Scientist: The target is a hemin binding protein from Gammaproteobacteria: MMFKSKLATFVGALVLAGSSFAAQGIPQSCPGINAIQSEGLPNAGEIFQGMYLAYNVSNYATPSNWVFIMGPVMADSEEMALESSNGLLATMSGTPEPQNDNEGNWICEYDTNEPNVAALAIQADDMISPLRMARYLRRAH

The starting design is a 63-residue minibinder: LRNISREELKEEAREFKEYVEENGGEEFKSEEEMKKFLKFFLKVAYPNFSDEEYDEVLDEVFQ

Modelled complex:
Amino acid sequence: MMFKSKLATFVGALVLAGSSFAAQGIPQSCPGINAIQSEGLPNAGEIFQGMYLAYNVSNYATPSNWVFIMGPVMADSEEMALESSNGLLATMSGTPEPQNDNEGNWICEYDTNEPNVAALAIQADDMISPLRMARYLRRAH
Amino acid sequence: LRNISREELKEEAREFKEYVEENGGEEFKSEEEMKKFLKFFLKVAYPNFSDEEYDEVLDEVFQ
Repeated sequence: MMFKSKLATFVGALVLAGSSFAAQGIPQSCPGINAIQSEGLPNAGEIFQGMYLAYNVSNYATPSNWVFIMGPVMADSEEMALESSNGLLATMSGTPEPQNDNEGNWICEYDTNEPNVAALAIQADDMISPLRMARYLRRAH
Repeated sequence: LRNISREELKEEAREFKEYVEENGGEEFKSEEEMKKFLKFFLKVAYPNFSDEEYDEVLDEVFQ
């Protein structure tokens, strides 16, 4: 698929310059779905023509800061991408446990009604790397 | 770091660009397309700059 091919080039290695920061606090739990849904997805951006990611940054009533990110969604505009993503957010399910990616990143994976759309919370207390976010979105696809 | 300097943003952008170029750079149809991709993730990771600052930093990195 053309869309899968473009995703395969988004993410390189998960070599994050700050992966030694894994010594930061280990999250005890993932953000709850109700907290994520109540805040919604206020931000979206086009990463390729017609392909968007949506996200929000919040602690979600946990001791950690998180980047919650959802995508890819195909849309004709940022406004339509937000509408589509928030619609999918309403269908989200799962009670994940934080998973370590063996490079010091703590990730929570949630389910949506669209198997090609990832929904991830990535711990962001001290350091977040653009490469890490891109990699996880590619993998979950 | 959520609050980094503009010079630190530029260094992060350069490292990210080099990484993306080495790992799938040929999938981008233009410099503009790659800037769009890089800009999105820089904004998520380092949200305290204006849209103009991201564009200026990326223009400098691609010089």

Where do they meet?

Colleague: The binder's second helix lies across target strands bearing Ile47, Phe48, Leu53 and Tyr55, and both its first and second helices meet the target helix around Pro130. The surface is largely hydrophobic. All structures and outcomes here are computed, with no measurements behind them.

Scientist: Binder Phe37 touches target Phe48 and Ala134. Is the p.Phe37Tyr mutant a stronger or weaker binder than our reference, the starting design?

Colleague: Stronger, by prediction, so it becomes the reference. Tyr37 rests against target Ile47 and Phe48, and binder Leu1 reaches target Ala124. The ring preserves aromatic packing, though no contact explains a benefit from the hydroxyl.

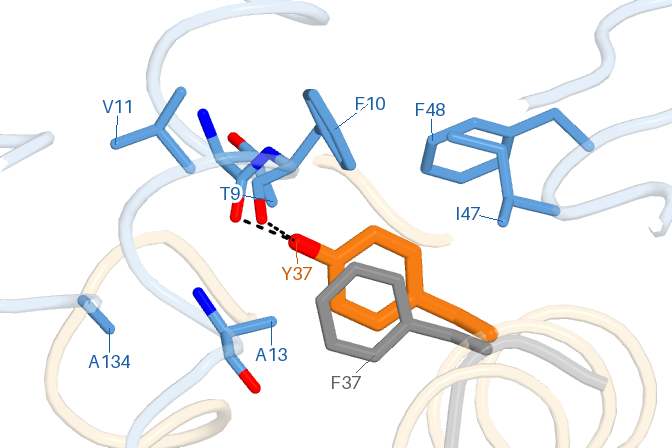
The p.Phe37Tyr replacement, old side chain gray and new orange, with target residues including Ile47, Phe48 and Ala134 in blue. In every panel, a dashed line is a polar contact in that particular model; a bond that most other predictions lack is treated as absent in the text.

Scientist: Binder Asn23 grazes target Arg138, while binder Glu12, Gly24 and Glu27 have no lasting contacts. Does combining p.Glu12Gln, p.Asn23Asp, p.Gly24Ala and p.Glu27Met undermine what the reference does well?

Colleague: No, it is predicted to build on it, and all four carry forward. Asp23 forms a salt bridge with target Arg138, and Met27 meets target Phe48; the other two remain unengaged. Charge pairing and hydrophobic cover may both help, but neither is isolated.

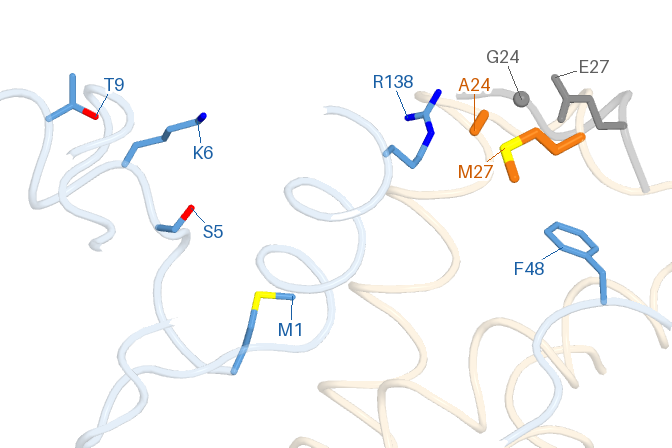
The p.Glu27Met and p.Gly24Ala replacements, with target Phe48 and Arg138.

Scientist: Binder Phe16 touches target Pro130, Leu131 and Ala134, and binder Phe28 touches target Phe48. Binder Asp23 and Lys36 pair with target Arg138 and Glu46, respectively. What is the net effect of p.Phe16Val, p.Asp23Thr, p.Phe28Tyr and p.Lys36Glu?

Colleague: A large predicted loss of binding, with no reliable placement. Removing a ring, neutralizing Asp23 and setting an acid beside target Glu46 could each contribute.

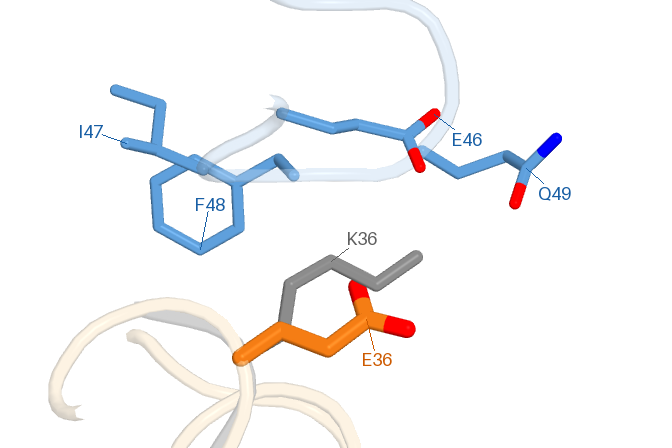
The p.Lys36Glu replacement laid onto the earlier pose, near target Glu46 and Phe48.

Scientist: Binder Phe41 nestles among target Leu53, Pro130, Met133, Ala134 and Leu137. Does p.Phe41Glu weaken binding?

Colleague: Yes, severely in the prediction. The binder shifts, and Glu41 instead touches target Leu131, hydrogen bonding to its backbone. A carboxylate is probably too costly to bury in the hydrophobic pocket.

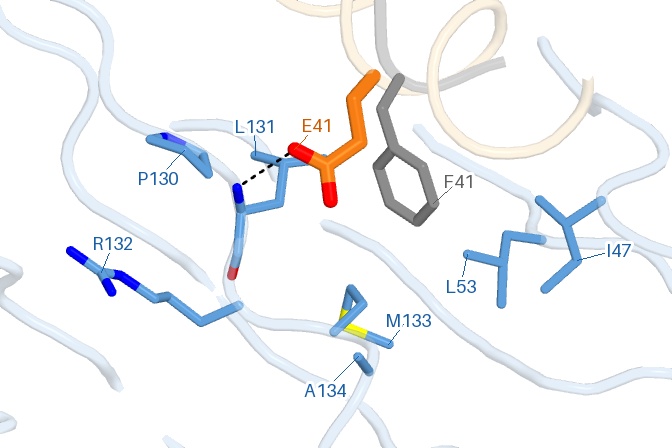
The p.Phe41Glu replacement, with target Leu53, Leu131 and Met133.

Scientist: Binder Arg2 and Leu42 skim target Asp126 and Pro130, respectively; binder Asp23 pairs with target Arg138, and binder Glu33 touches target Phe48. Which way does affinity move with p.Arg2Asp, p.Asp23Glu, p.Glu33Ala and p.Leu42Ile?

Colleague: Sharply downward, as computed, and the docking becomes uncertain. Repulsion near target Asp126 or reduced cover of target Phe48 might matter, but the replacements cannot be separated.

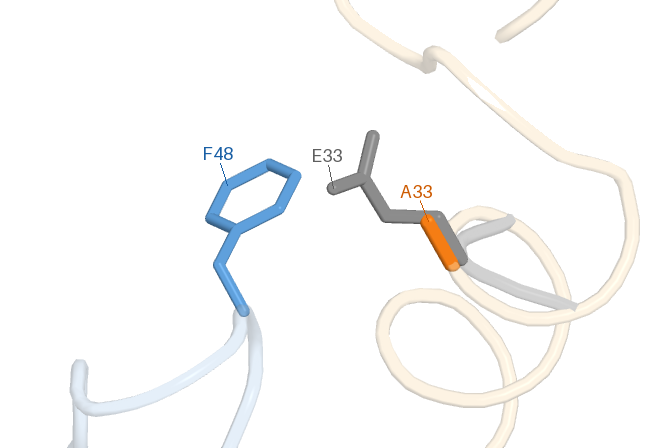
The p.Glu33Ala replacement, with target Phe48.

Scientist: Binder Phe16 leans on the target helix, and binder Lys36 spans target Glu46, Ile47 and Phe48. Can I order p.Phe16His with p.Lys36Leu without losing binding?

Colleague: No, binding is expected to drop. Leu36 keeps those neighbours without the salt bridge, while His16 instead meets target Ala13, Leu16 and Ala17. The more polar ring may suit the helix poorly, though either replacement could contribute.

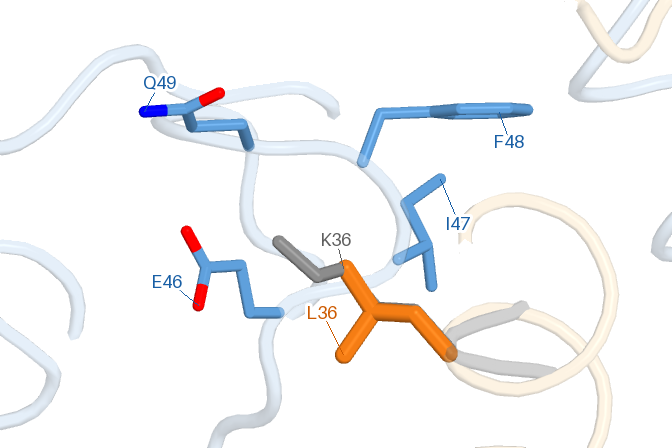
The p.Lys36Leu replacement near target Glu46, Ile47 and Phe48, with the old binder laid onto the new pose.

Scientist: Binder Tyr19 touches target Leu131, and binder Lys36 pairs with target Glu46. Is the mutant with p.Tyr19Asn and p.Lys36Thr stronger or weaker?

Colleague: Predicted stronger, making it the new reference. Asn19 still touches target Leu131, Thr36 touches target Glu46 and Ile47, and binder Asp23 gains a salt bridge to target Arg135. The lysine's bridge therefore seems dispensable here, although neither replacement earns the credit alone.

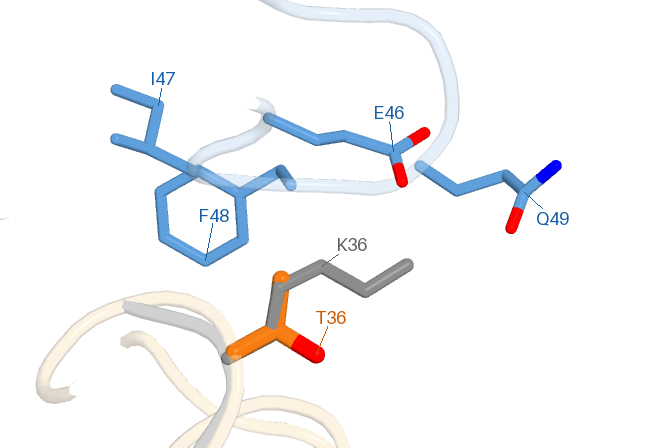
The p.Lys36Thr replacement, with target Glu46, Ile47 and Phe48.

Scientist: Binder Phe41 fills the pocket between target Leu53 and the helix. Does p.Phe41Asn undermine the reference?

Colleague: Yes, predicted binding falls greatly. Asn41 touches target Pro130 and hydrogen bonds to the target's Leu131 backbone, but the binder moves and its Phe16 and Asn19 lose contacts. Even an uncharged polar group seems a poor substitute for the ring.

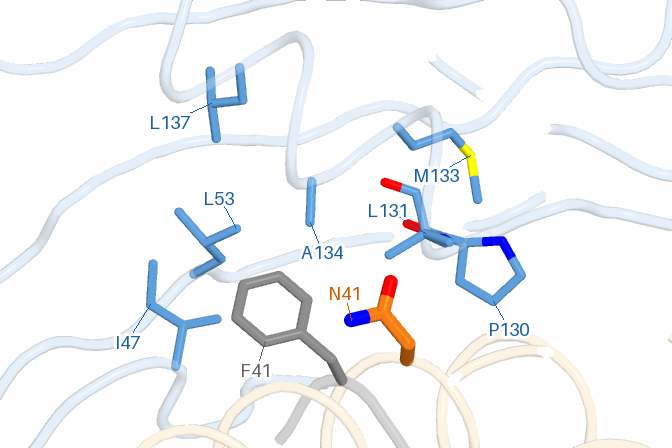
The p.Phe41Asn replacement, with target Leu53, Pro130 and Leu131.

Scientist: Binder Leu42 only brushes target Pro130. What is the net effect of p.Leu42Met?

Colleague: Essentially none on predicted binding, so the reference stays. Met42 makes the same glancing contact, suggesting that a flexible chain of similar size fits this peripheral position.

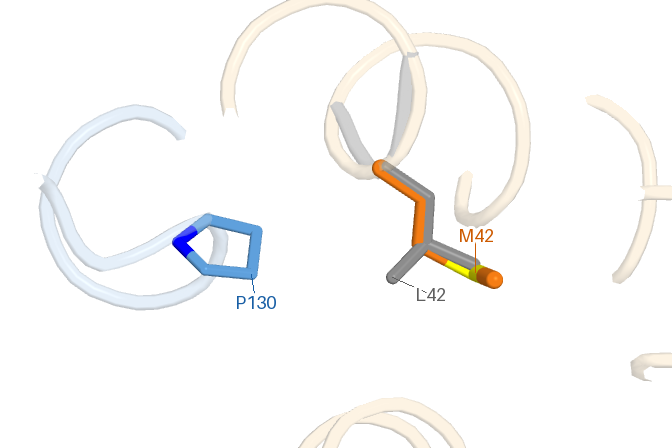
The p.Leu42Met replacement, with target Pro130.

Scientist: Binder Phe16 covers target Pro130, Leu131 and Ala134. Does p.Phe16Tyr weaken binding?

Colleague: Yes, in the model. Tyr16 retains only target Pro130, and the binder shifts, separating its Asp23 from target Arg135 and its Phe41 from target Leu53. The hydroxyl may lack room or a polar partner.

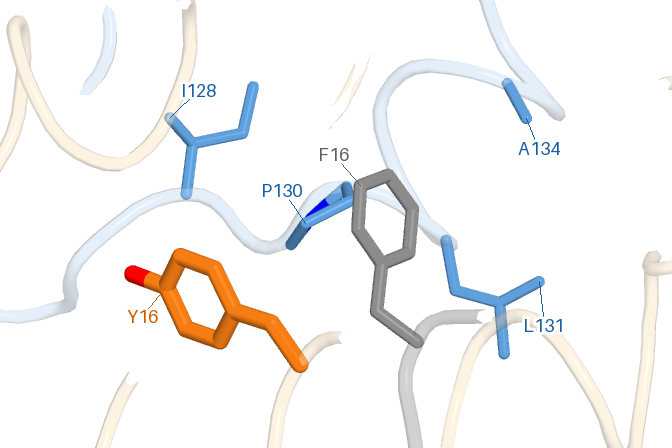
The p.Phe16Tyr replacement, with target Pro130, Leu131 and Ala134.

Scientist: Binder Phe40 lies on target Gly45, Ile47, Leu53 and Tyr55. Binder Phe28 and Ala45 touch target Phe48 and Pro130, respectively, and binder Arg2 grazes target Asp126 and Met127. Where does affinity go with p.Arg2Asn, p.Phe28Tyr, p.Phe40Trp and p.Ala45Leu?

Colleague: Far downward in the prediction, which finds no convincing arrangement. Larger side chains at binder positions 40 and 45 may crowd the interface, but the cause is unresolved.

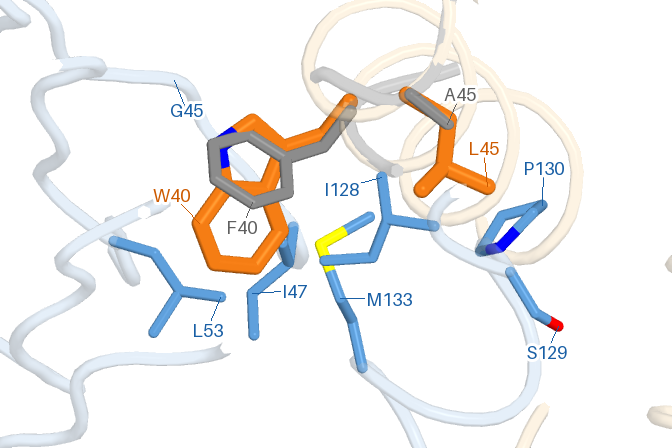
The p.Phe40Trp and p.Ala45Leu replacements laid onto the earlier pose, near target Ile47, Leu53 and Pro130.

Scientist: Given binder Leu42's light contact with target Pro130, can I order p.Leu42Tyr without worry?

Colleague: No, expect a large drop in binding. Tyr42 presses more fully on that proline, but the binder shifts and its Asp23 loses the bridge to target Arg138. A bulky, rigid ring may force a rearrangement that methionine avoids.

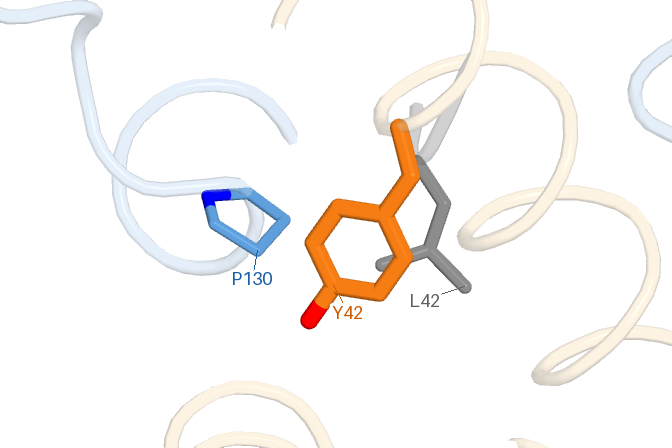
The p.Leu42Tyr replacement, with target Pro130.

Scientist: Binder Phe41 occupies the pocket, binder Phe28 meets target Phe48, and binder Arg2 and Leu42 make glancing contacts. Is the mutant with p.Arg2Asn, p.Phe28Leu, p.Phe41Tyr and p.Leu42Val stronger or weaker?

Colleague: Much weaker by prediction, with no dependable placement. Burying a hydroxyl in the pocket is one possible cause among these simultaneous changes.

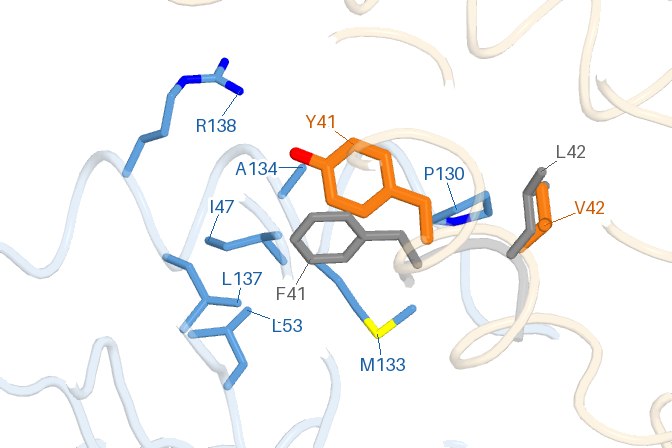
The p.Phe41Tyr and p.Leu42Val replacements laid onto the earlier pose, near target Leu53, Pro130 and Leu137.

Scientist: Does p.Phe41Tyr alone undermine the fit against target Leu53, Met133 and their neighbours?

Colleague: Yes, computed binding suffers badly. Tyr41 leaves the pocket for target Leu14, and binder Phe16 loses target Leu131 and Ala134. One added hydroxyl is enough, suggesting that the pocket is tight as well as nonpolar.

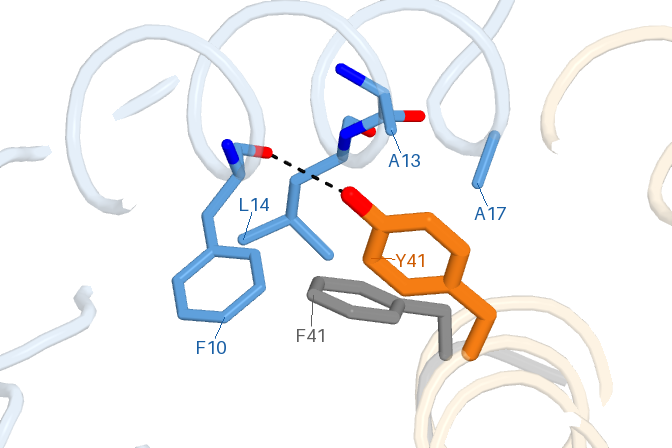
The p.Phe41Tyr replacement near target Phe10 and Leu14, with the old binder laid onto the new pose.

Scientist: Binder Phe40 covers the target strands, and binder Lys43 skims target Tyr55. What is the net effect of p.Phe40Leu with p.Lys43Trp?

Colleague: A heavy loss of predicted binding, leaving the pose in doubt. Leucine may cover the strands less well than a flat ring, or tryptophan may get in the way.

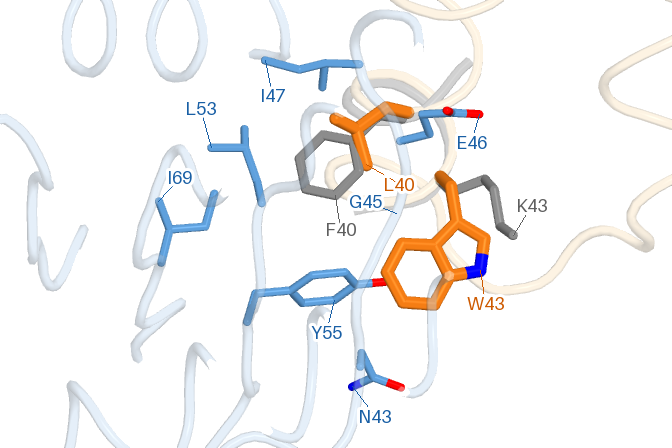
The p.Phe40Leu and p.Lys43Trp replacements laid onto the earlier pose, near target Ile47, Leu53 and Tyr55.

Scientist: Binder Tyr37 touches target Phe48 and Ala134, and binder Val44 touches target Tyr55, Val67 and Met133. Does p.Tyr37Phe with p.Val44Phe weaken binding?

Colleague: Yes, greatly, as modelled. Phe37 keeps target Phe48, while Phe44 trades target Met133 for Val15 and Ile128 as the binder shifts. The ring may overfill valine's space, although this mutant also reverses an earlier gain.

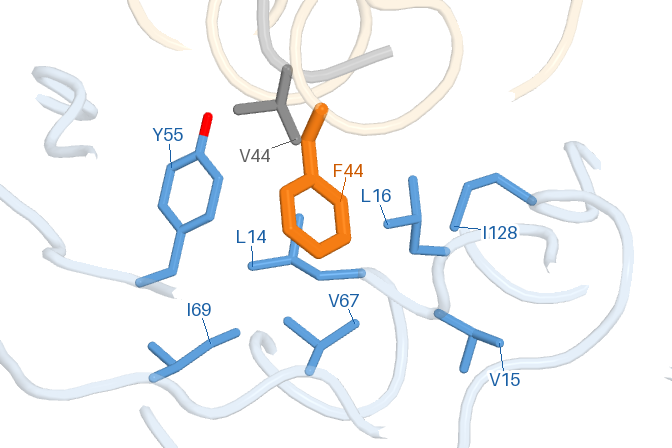
The p.Val44Phe replacement, with target Val15, Tyr55, Val67 and Ile128.

Scientist: Binder Thr36 meets target Glu46 and Ile47, and binder Phe41 sits in the pocket. Which way does affinity move with p.Thr36Ile and p.Phe41Lys?

Colleague: Steeply downward by prediction, with no trustworthy complex. The cost of burying lysine's charge would fit the other results at position 41, though isoleucine's share is unknown.

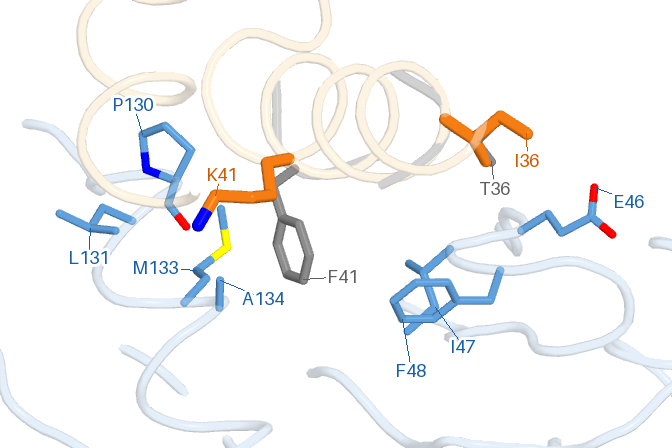
The p.Phe41Lys and p.Thr36Ile replacements laid onto the earlier pose, near target Glu46, Ile47 and Met133.

Scientist: Binder Leu1 has no stable partner, while binder Phe16 rests on the target helix. Can I safely order p.Leu1Ile with p.Phe16Arg?

Colleague: No, binding is expected to plunge. Ile1 stays unengaged, Arg16 keeps only target Pro130, and the shifted binder's Phe41 loses target Leu53, Ala134 and Leu137. Charge on a hydrophobic patch is a plausible cause, though not an isolated one.

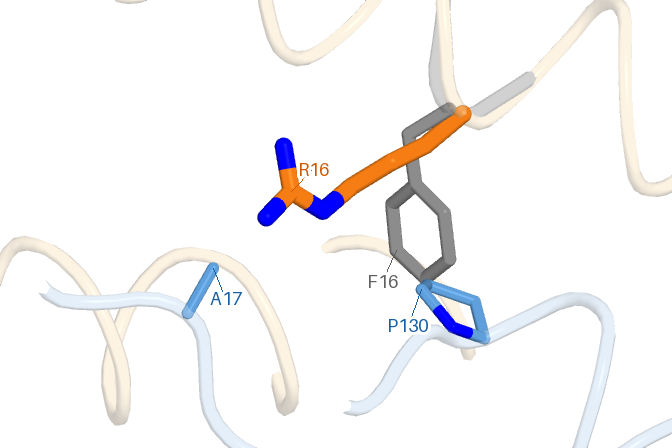
The p.Phe16Arg replacement near target Ala17 and Pro130, with the old binder laid onto the new pose.

Scientist: At that same unengaged binder Leu1, is p.Leu1Met stronger or weaker than the reference?

Colleague: Neither; predicted binding is about on par, and the reference stays. Met1 reaches target Val57, Ala124 and Ile128, but contacts from a presumably mobile terminus may be worth little.

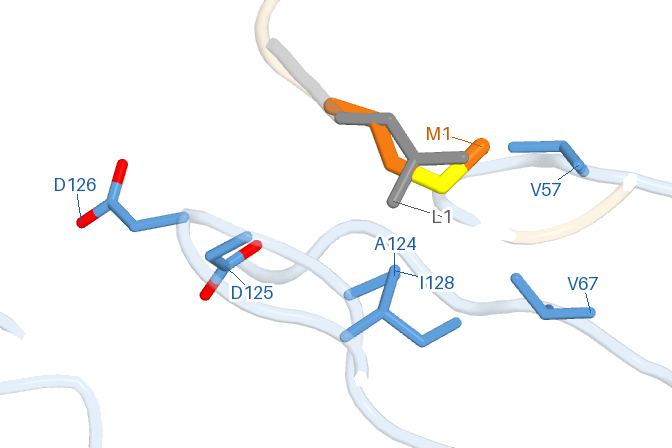
The p.Leu1Met replacement, with target Val57, Ala124 and Ile128.

Scientist: Which design comes out best overall?

Colleague: The one carrying p.Glu12Gln, p.Tyr19Asn, p.Asn23Asp, p.Gly24Ala, p.Glu27Met, p.Lys36Thr and p.Phe37Tyr. It has a confidently modelled interface and is predicted to bind far better than the start: LRNISREELKEQAREFKENVEEDAGEMFKSEEEMKTYLKFFLKVAYPNFSDEEYDEVLDEVFQ

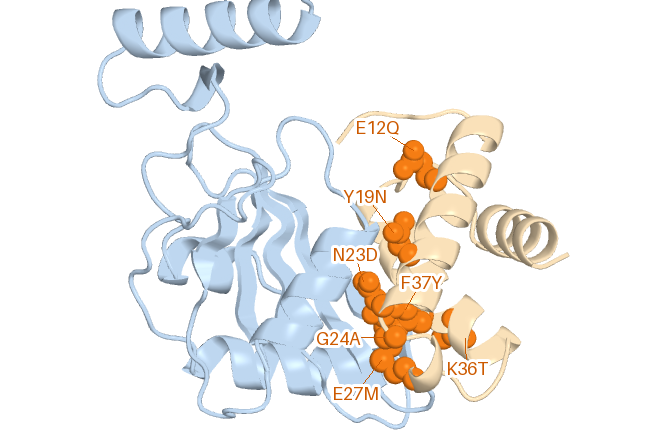
The whole final complex, target pale blue and binder pale orange, with side chains that differ from the start as orange spheres.

Scientist: So what does this target want from a binder?

Colleague: The predictions favor a closely fitted hydrophobic core: binder Phe41 in the pocket between strand and helix, Phe16 on the target helix, Phe40 across the strands, and compact Val44 and Ala45 alongside. The evidence is clearest for Phe41 and Phe16, where even tyrosine lowers predicted binding; the others change only in combinations.

Around that core, they favor binder Tyr37, Met27 and Phe28 against target Phe48, binder Asp23 facing target Arg135 and Arg138, and small polar residues at binder positions 19 and 36. Of these, only Tyr37's benefit is isolated. They disfavor polar or charged groups at binder positions 16 and 41, a bulky ring at 42, and possibly extra bulk at 40, 44 and 45. New peripheral contacts do not appear to make up for a displaced core.